Substitutions in an antibody Fv against the KH domain of uS3

The binder covered a short, positively charged loop and the helical surfaces around it on the KH type-2 domain of Thermotoga maritima uS3, a protein of the small ribosomal subunit.

Target sequence: IRKIIKNKYYHAGISEIYVERPDAERINITVKTARPGIIIGRKGSEITSLREELERKFNRRVVINIEEIK

Starting antibody Fv: VH: QVQLVESGGGVVRPGRSLRLSCAASGFTFSDFQMNWVRQAPGKGLEWVAYINRPGNKKYYRDSVKGRFTISRDDSKNTLYLQMNSLRTEDTAVYYCARFKDFRLGDPDPEDNRAVWGLGTTVTVSS VL: DIVMTQSPLSLSVTPGEPASISCRSSQSARNSNGFTFFDWYLQKPGHSPQLLIYLISDRASGVPDRFSGSGSGTEYTLKISRVEAEDVGVYYCMQEHDDSSTFGQGTKLEIK

Backbone model:
């Protein structure tokens, strides 16, 4: 998971990626970044694409939270 | 190299239809969200419609909802705007636009730059 | 409906002097992800629009560093530190929303 996000969004200034698995069906991801717009994308296009890719790859429900570093 | 070329504009009477086309070249068209933006004579820019990369999300300005349909054919690298029930207020230059993309996993960030065509003129008059 | 109001609508500047254009949104610029997408465009006479600034303050490729963007909440500013003759045209702000995009009405910049 972390490798996929870092490879796609290396210009976003990612500091940390937290991954939680609250149960066998869910993955919660928190991405701390200096440039959240790059990961979110216009009309949420990038974050939606990322969530769907991870859901397909891991066959789990994925929630992604973006936190800006100041 | 990266280019958008609009066509299909013309002079029509109110209530008629036109279909605009936008030919894309020099980039992988299927990787990008696309927009139509218009500019009435002597007026400012006005966003018209949006389509996402898969083509399954489409958004429109309120004044064109139900009359205009945006679509894409990725096999032909072409964006379309079907304009039905045209009104005099729809008179404008219509631009095909690729807004700046923020996905930077690709090694060439120039592939993510904003690109606009030169526009095609639609005149709706009696 | 979200309205983007630019000020001033027209600006006449002596070459070499600074210029400042503001844009006010009728609603918060934040989308449902809690983030603001805000761009500035220049349309030179007889040309299609060109992107100057994206993500509030990032310059597009090839845009000189005399252009800078800033802002938060409902108020955003484009500054030109030293206006040159090639800067003539109409400047537009644009805000992205979850299901739409909105342009300001434009600011015409002329040389004195």
């Amino acid at each position: 998971i972390r490798k996929i996000i870092k490879n796609k969004y290396y210009h976003a200034g990612i500091s940390e990626i937290y991954v939680e698995r609250p149960d066998a069906e869910r993955i919660n991801i928190t991405v701390k970044t200096a440039r959240p717009g790059i990961i979110i994308g216009r009309k949420g296009s990038e974050i939606t694409s990322l969530r769907e890719e991870l859901e397909r790859k891991f066959n789990r429900r994925v929630v992604i939270n973006i936190e800006e570093i100041k | 190299q990266v280019q958008l070329v609009e066509s299909g504009g013309g002079v029509v009477r109110p209530g008629r239809s036109l279909r605009l086309s936008c030919a894309a070249s020099g980039f992988t068209f299927s990787d990008f969200q696309m927009n139509w933006v218009r500019q009435a004579p002597g007026k400012g820019l006005e966003w018209v419609a949006y389509i996402n990369r898969p083509g399954n999300k489409k958004y429109y300005r309120d004044s064109v909802k139900g009359r205009f349909t945006i679509s894409r054919d990725d096999s032909k690298n072409t964006l379309y705007l079907q304009m039905n029930s045209l009104r005099t207020e729809d008179t404008a230059v219509y631009y095909c636009a690729r807004f700046k993309d923020f996905r930077l996993g690709d090694p060439d960030p120039e592939d993510n730059r904003a690109v606009w065509g030169l526009g095609t003129t639609v005149t709706v008059s009696s | 409906d979200i309205v983007m109001t630019q000020s001033p609508l027209s600006l006449s500047v002596t070459p070499g002097e600074p210029a400042s254009i503001s844009c006010r949104s009728s609603q918060s610029a934040r989308n449902s992800n809690g983030f603001t997408f805000f761009d500035w465009y220049l349309q030179k006479p007889g040309h299609s629009p060109q992107l100057l600034i994206y993500l509030i303050s990032d310059r597009a490729s090839g845009v000189p560093d005399r252009f800078s963007g800033s802002g938060s909440g409902t108020e955003y500013t484009l500054k030109i530190s030293r206006v040159e003759a090639e800067d003539v045209g109409v400047y537009y702000c644009m805000q992205e929303h979850d299901d739409s995009s909105t342009f300001g009405q434009g600011t015409k910049l002329e040389i004195k």

Residues are numbered sequentially along each chain, not by an antibody scheme. All structures were modeled, and every verdict on binding is a prediction from scoring those models, not a measurement.

In the starting model, target R42 and K43 lay at the center of the interface and met both antibody chains. Target P36, G37, I38 and I40 formed a nonpolar stretch beside them, and target R35 and E46 supplied further charges. Each candidate was made from and compared with the working design, meaning the best design up to that point.

1. Heavy-chain Y50D was paired with light-chain E96N. Y50 had rested against target K43, while E96 had formed salt bridges with target R42 and K43. Predicted affinity was far lower, and the starting design was retained. The candidate could not be placed on the target with confidence, so its contacts were unknown. Removing an aromatic wall and a countercharge from the basic loop probably undermined the interface, though the substitutions could not be judged separately.

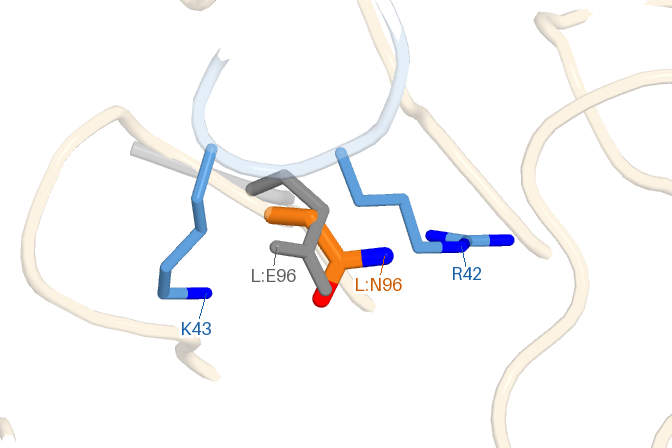
Light-chain E96N laid onto the earlier pose, with the old side chain in gray, the new one in orange and target R42 and K43 in blue. The close-ups each come from a single predicted structure, whose polar contacts are dashed; some don't hold up in repeat predictions, and the text doesn't count them.

2. Light-chain N33Y and G34N changed neighboring positions in CDR-L1. N33 had touched target I40, and G34 had made no lasting contact. This candidate outperformed the start in silico and became the working design. Y33 reached target I40, G44 and I47, N34 stayed free of the target, and the heavy-chain G105 backbone gained a hydrogen bond to target H11. The ring's broader cover of nonpolar surface was the likeliest benefit, although N34 may have helped shape the loop.

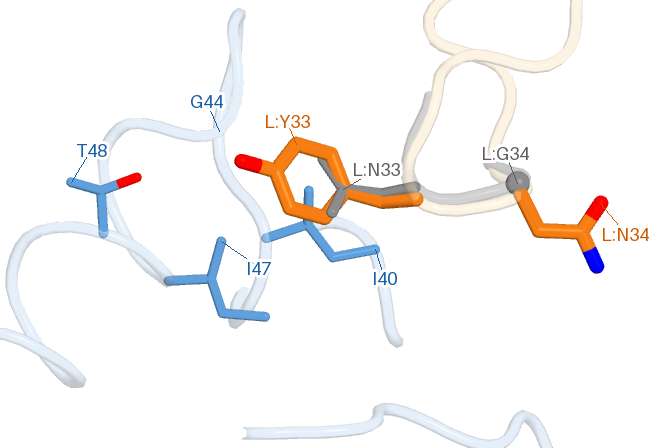
Light-chain N33Y and G34N with target I40, G44, I47 and T48.

3. Heavy-chain D101H came with light-chain D98M. D101 had sat near the like charge of target E46, and D98 had grazed target K43. The pair was inferior by the score and was dropped. The new residues only brushed those same partners. Heavy-chain L104 gained target Y9, but contacts were lost between heavy-chain R103 and target E46, heavy-chain G105 and target H11, and light-chain Y33 and target G44. These losses may have outweighed any relief of repulsion.

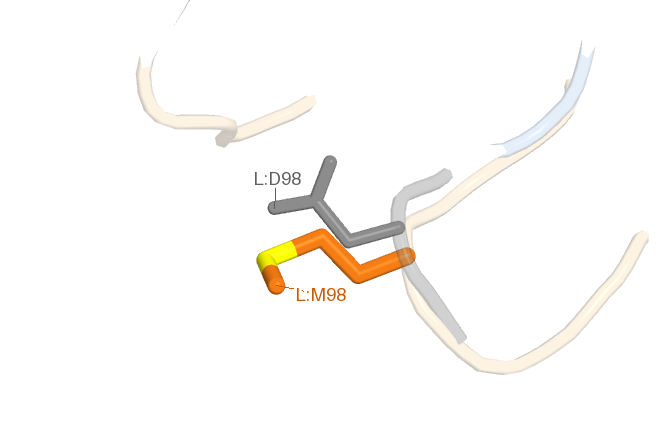
Light-chain D98M, with no target residue near enough to be drawn.

4. Heavy-chain L104I altered a CDR-H3 residue that had leaned on target K8. Predicted affinity was about the same, and leucine stayed. Isoleucine touched target Y9 as well as K8, suggesting that extra nonpolar contact here was worth little.

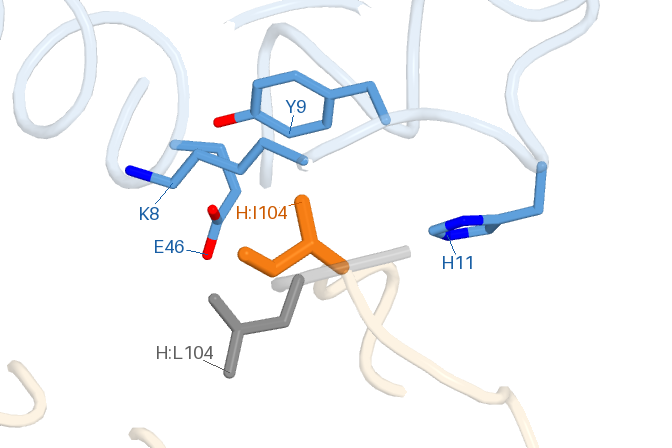
Heavy-chain L104I with target K8, Y9, H11 and E46.

5. Light-chain S32Q in CDR-L1 was combined with light-chain H97Q in CDR-L3. S32 had lacked a stable contact, and H97 had only skimmed target K43. The candidate was superior by the score, and both substitutions were carried forward. The Q97 backbone hydrogen-bonded to target K43, Q32 found no steady partner, and heavy-chain R103 lost its packing against target E46. Glutamine 97 may have let its loop settle closer to the lysine, but a contribution from Q32 could not be excluded.

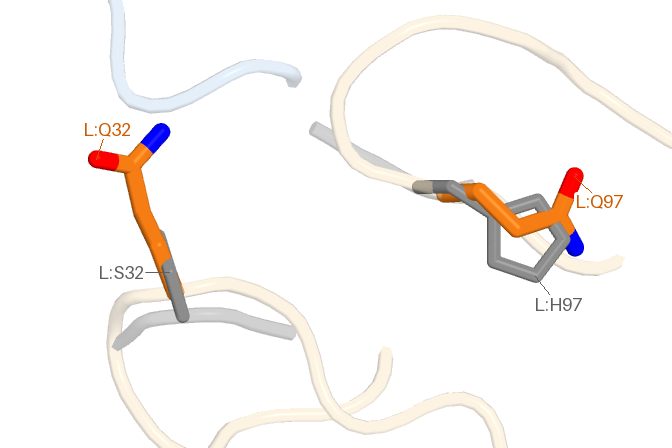
Light-chain H97Q and S32Q, with no target residue near enough to be drawn.

6. Light-chain Y33F removed the hydroxyl from the ring lying against target I40, G44 and I47. It performed on a par with the working design in silico, so tyrosine remained. Phenylalanine kept the same contacts, which implied that the ring mattered more than its hydroxyl.

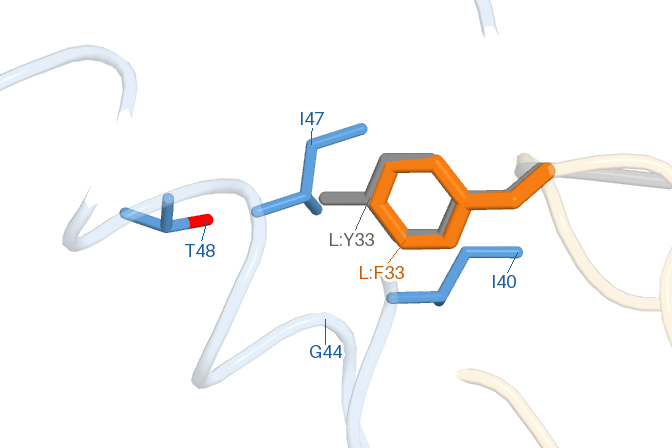
Light-chain Y33F with target I40, G44, I47 and T48.

7. Light-chain D39G and D58Y replaced aspartates that had formed salt bridges with target R42 and R35, respectively. The candidate underperformed in silico and was set aside. G39 made no lasting contact, and Y58 lay against target R35 without balancing its charge. Heavy-chain R103 gained packing and a salt bridge with target E46, apparently too little to compensate. Lost charge pairing was a plausible cause, with each substitution's share unresolved.

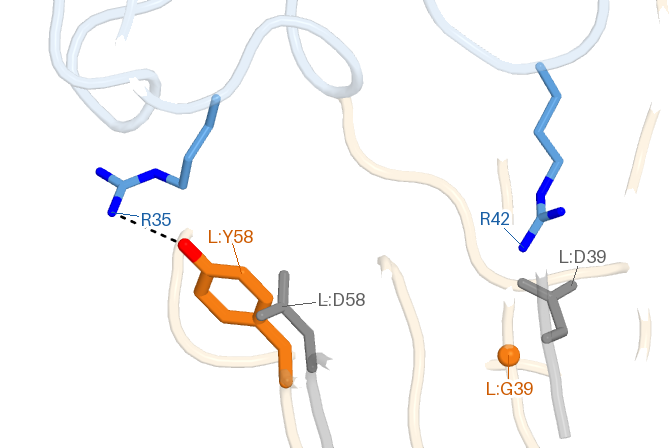
Light-chain D58Y and D39G with target R35 and R42.

8. Heavy-chain L104A shortened the leucine, which in this working design had touched target K8 and hydrogen-bonded through its backbone to target E46. The score was essentially level, and the substitution was not adopted. Alanine preserved the backbone bond and contacted target K8 and Y9, so leucine's bulk appeared dispensable.

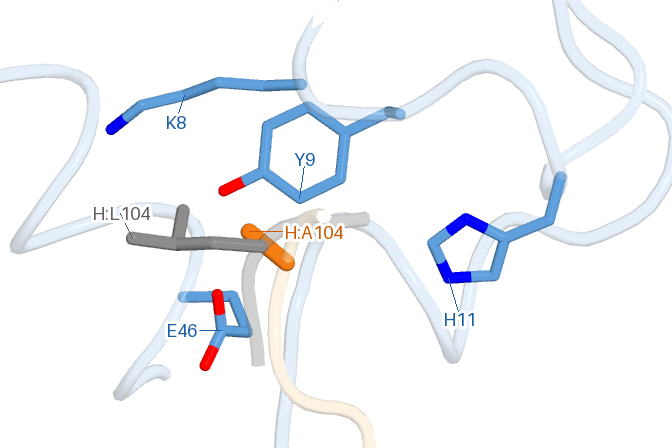
Heavy-chain L104A with target K8, Y9, H11 and E46.

9. Light-chain F37H was tried with light-chain D58Y. F37 had spanned target G37, I40, G41 and R42, and D58 had paired with target R35. Predicted affinity was lower, and neither was kept. H37 retained only target G41 and R42, while Y58 again traded a salt bridge for packing. Light-chain L55 gained target G37, and light-chain Q97 lost its bond to target K43. The smaller, more polar ring probably covered the nonpolar stretch less well, though the missing acid could also have been responsible.

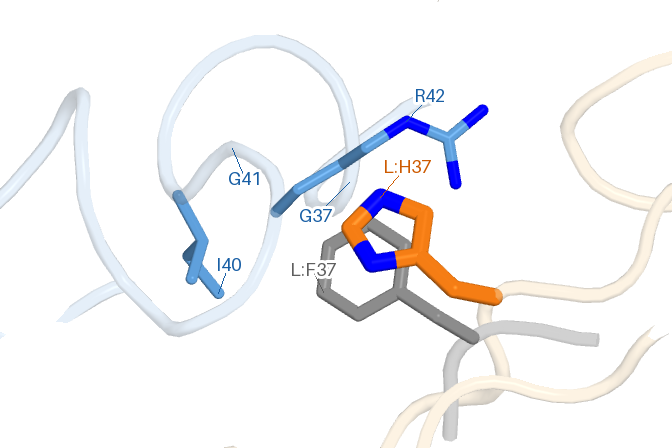
Light-chain F37H with target G37, I40, G41 and R42.

10. Heavy-chain R53K and R103P changed residues that had engaged target E46, R53 by a salt bridge and R103 by a backbone hydrogen bond. The candidate roughly tied with the working design by the score and did not replace it. K53 maintained the salt bridge, whereas P103 only grazed E46. Heavy-chain D101 gained contact with target G41 and R42, including a hydrogen bond to the R42 backbone, and light-chain Q97 lost its bond to target K43. Lysine seemed an adequate countercharge, and the other shifts may have canceled out.

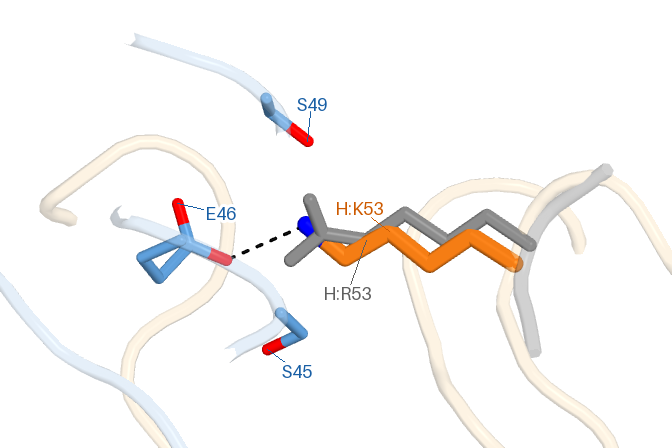
Heavy-chain R53K with target S45, E46 and S49.

11. Light-chain D39Y put an aromatic ring in place of an acid that had paired with target R42. It was inferior by the score, and aspartate stayed. Y39 scarcely reached R42, heavy-chain Y59 lost contact with target K43, and the heavy-chain K100 backbone lost its bond to target R42. Besides removing a charge, the bulky ring probably disturbed the fit around the basic loop.

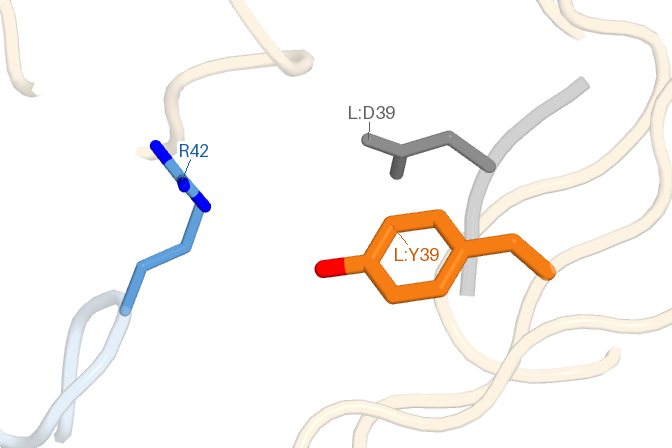
Light-chain D39Y with target R42.

12. Heavy-chain K100W accompanied light-chain S100R. The old residues had hydrogen-bonded through their backbones to target R42 and K43, respectively. In silico the pair underperformed, and it was discarded. W100 kept its bond, but R100 merely brushed K43, and light-chain Q97 also lost its bond to that lysine. Heavy-chain D101 no longer sat close to target E46. A long, positive side chain near target K43 may have unsettled CDR-L3, although the tryptophan could have contributed.

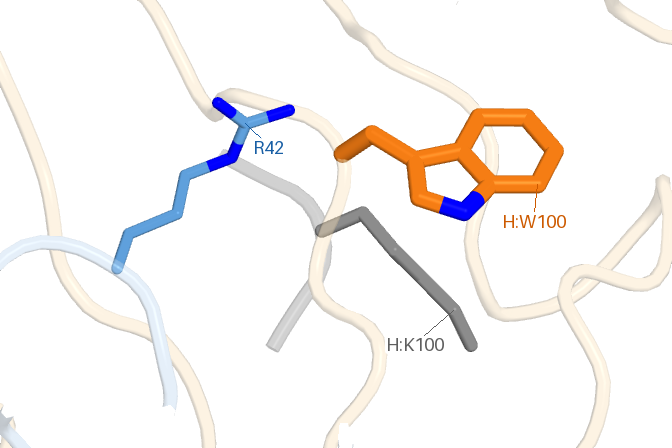
Heavy-chain K100W with target R42.

13. Heavy-chain L104N was combined with light-chain D39S. L104 had contacted target K8 and E46, and D39 had formed a salt bridge with target R42. Predicted affinity hardly moved, and the working design stood. N104 only skimmed target H11, and S39 had no stable contact. In the heavy chain, F102 gained a backbone bond to target H11, R103 settled against target E46, and D101 was no longer near that acid. Either these shifts offset the lost salt bridge, or a small polar residue was tolerable at light-chain position 39.

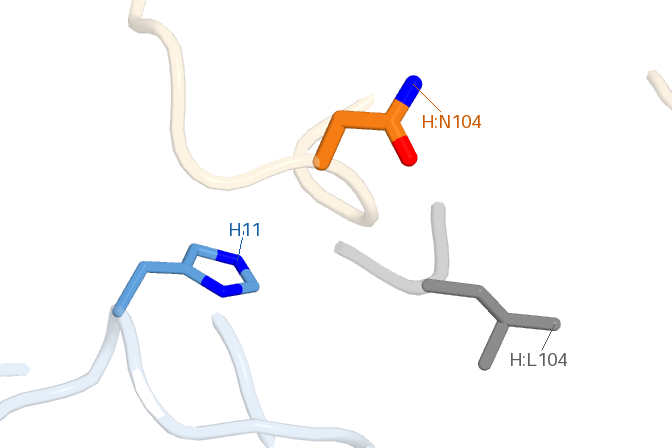
Heavy-chain L104N with target H11, the old binder laid onto the new pose.

14. Light-chain L55M changed a CDR-L2 residue in marginal contact with target R35, G37 and I38. The candidate was comparable by the score and was not taken forward. Methionine rested against target G37, while light-chain E96 lost its packing against target R42, possibly an even exchange.

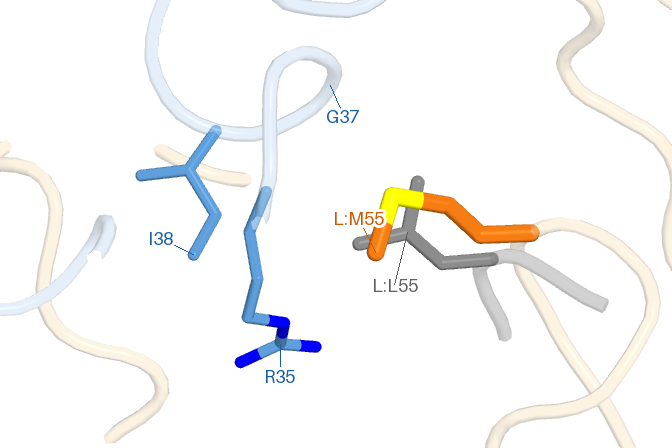
Light-chain L55M with target R35, G37 and I38.

15. Light-chain Y33E placed an acid where the ring had covered target I40, G44 and I47. Predicted affinity came out lower, so tyrosine was retained. Glutamate contacted only I40. Together with the neutral phenylalanine result, this suggested that the patch favored a broad nonpolar face over a flexible, charged side chain.

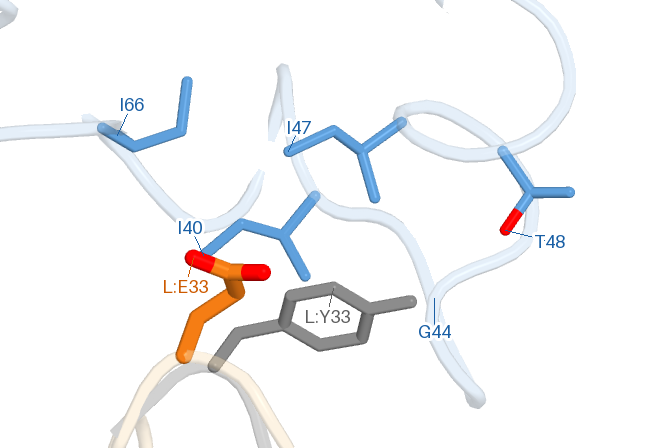
Light-chain Y33E with target I40, G44, I47, T48 and I66.

16. Heavy-chain L104G removed the side chain that had touched target K8, at a residue whose backbone had bonded to target E46. The candidate outperformed the working design in silico and took its place. Glycine kept the backbone bond and gave up the K8 contact, so the contacts alone did not explain the gain. Since isoleucine and alanine had been neutral, glycine's backbone freedom may have let CDR-H3 sit with less strain.

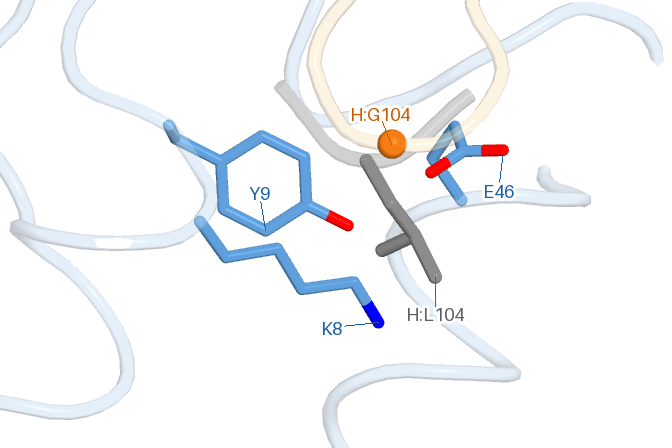
Heavy-chain L104G with target K8, Y9 and E46.

17. Heavy-chain R53Q was paired with light-chain L55G. R53 had formed a salt bridge with target E46, and L55 had lightly touched target R35 and G37. The result was inferior by the score, and both were left behind. Q53 only grazed target S45, and G55 made no lasting contact. Given the earlier tolerance of lysine, loss of the positive charge was a likely cause, though removing the leucine may also have had a cost.

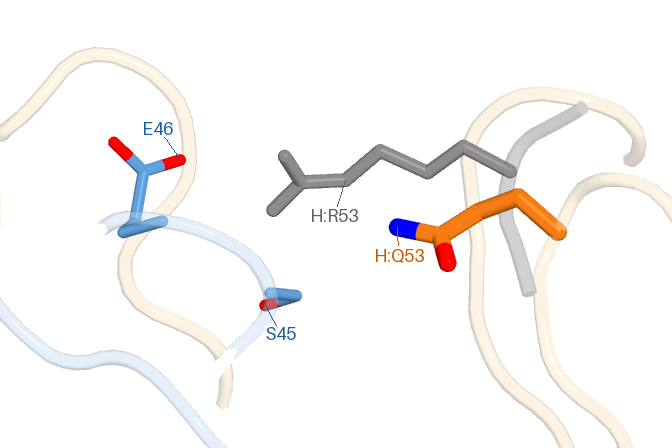
Heavy-chain R53Q with target S45 and E46.

18. Heavy-chain F102L and G105R both fell in CDR-H3. F102 had rested on target I38, and G105 had skimmed target K8, Y9, H11, I38 and E46. Predicted affinity was lower, and the working design was unchanged. L102 still contacted I38, and R105 reached target Y10. Heavy-chain R103 gained packing and a salt bridge with target E46, but the backbone bonds from heavy-chain G104 to target E46 and light-chain Q97 to target K43 disappeared. Accommodating arginine may have displaced the loop, although its effect was not separated from that of F102L.

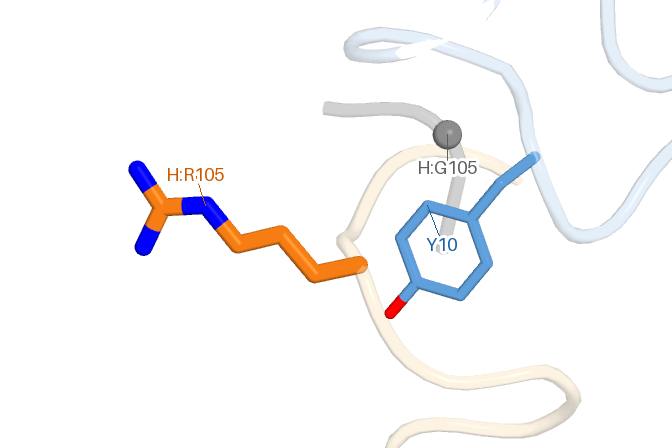
Heavy-chain G105R with target Y10, the old binder laid onto the new pose.

The best design overall was candidate 16, carrying light-chain S32Q, N33Y, G34N and H97Q with heavy-chain L104G. Its predicted affinity was far higher than that of the start, and its interface was modeled with confidence.

Final sequence: VH: QVQLVESGGGVVRPGRSLRLSCAASGFTFSDFQMNWVRQAPGKGLEWVAYINRPGNKKYYRDSVKGRFTISRDDSKNTLYLQMNSLRTEDTAVYYCARFKDFRGGDPDPEDNRAVWGLGTTVTVSS VL: DIVMTQSPLSLSVTPGEPASISCRSSQSARNQYNFTFFDWYLQKPGHSPQLLIYLISDRASGVPDRFSGSGSGTEYTLKISRVEAEDVGVYYCMQEQDDSSTFGQGTKLEIK

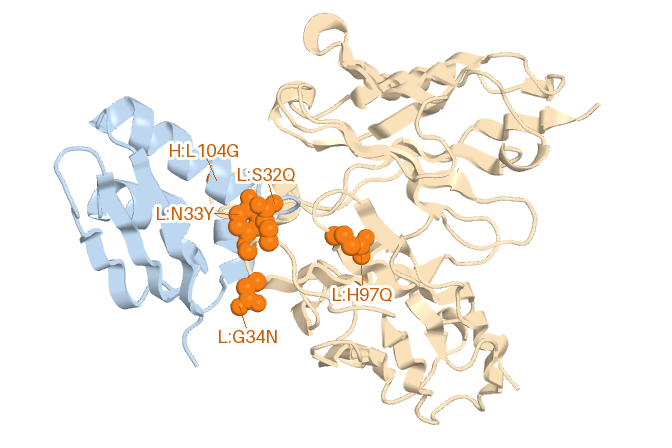
The whole final complex, with the target in pale blue, the binder in pale orange and the side chains that differ from the start as orange spheres.

The predictions favored a binder that surrounded target R42 and K43 with acids, aromatic rings and hydrogen bonds. Light-chain E96 and D39 supplied the negative charge, although serine at 39 was tolerated in one pairing. Heavy-chain Y50, Y59 and F99 supplied rings, while heavy-chain Q33 and K100 and light-chain Q97, S100 and S101 made hydrogen bonds, mostly involving backbone atoms.

Over the neighboring nonpolar surface, the models favored tyrosine or phenylalanine at light-chain 33, alongside light-chain F35 and F37 and heavy-chain F102. They also appeared to favor arginine or lysine at heavy-chain 53 opposite target E46, and an acid at light-chain 58 opposite target R35, though both preferences rested on paired substitutions. Glycine was the best residue tried at heavy-chain 104.

The predictions argued most directly against an acid at light-chain 33 and a bulky ring at light-chain 39. Paired substitutions also warned against arginine at light-chain 100 or heavy-chain 105, against histidine at light-chain 37, and above all against giving up heavy-chain Y50 and light-chain E96 together.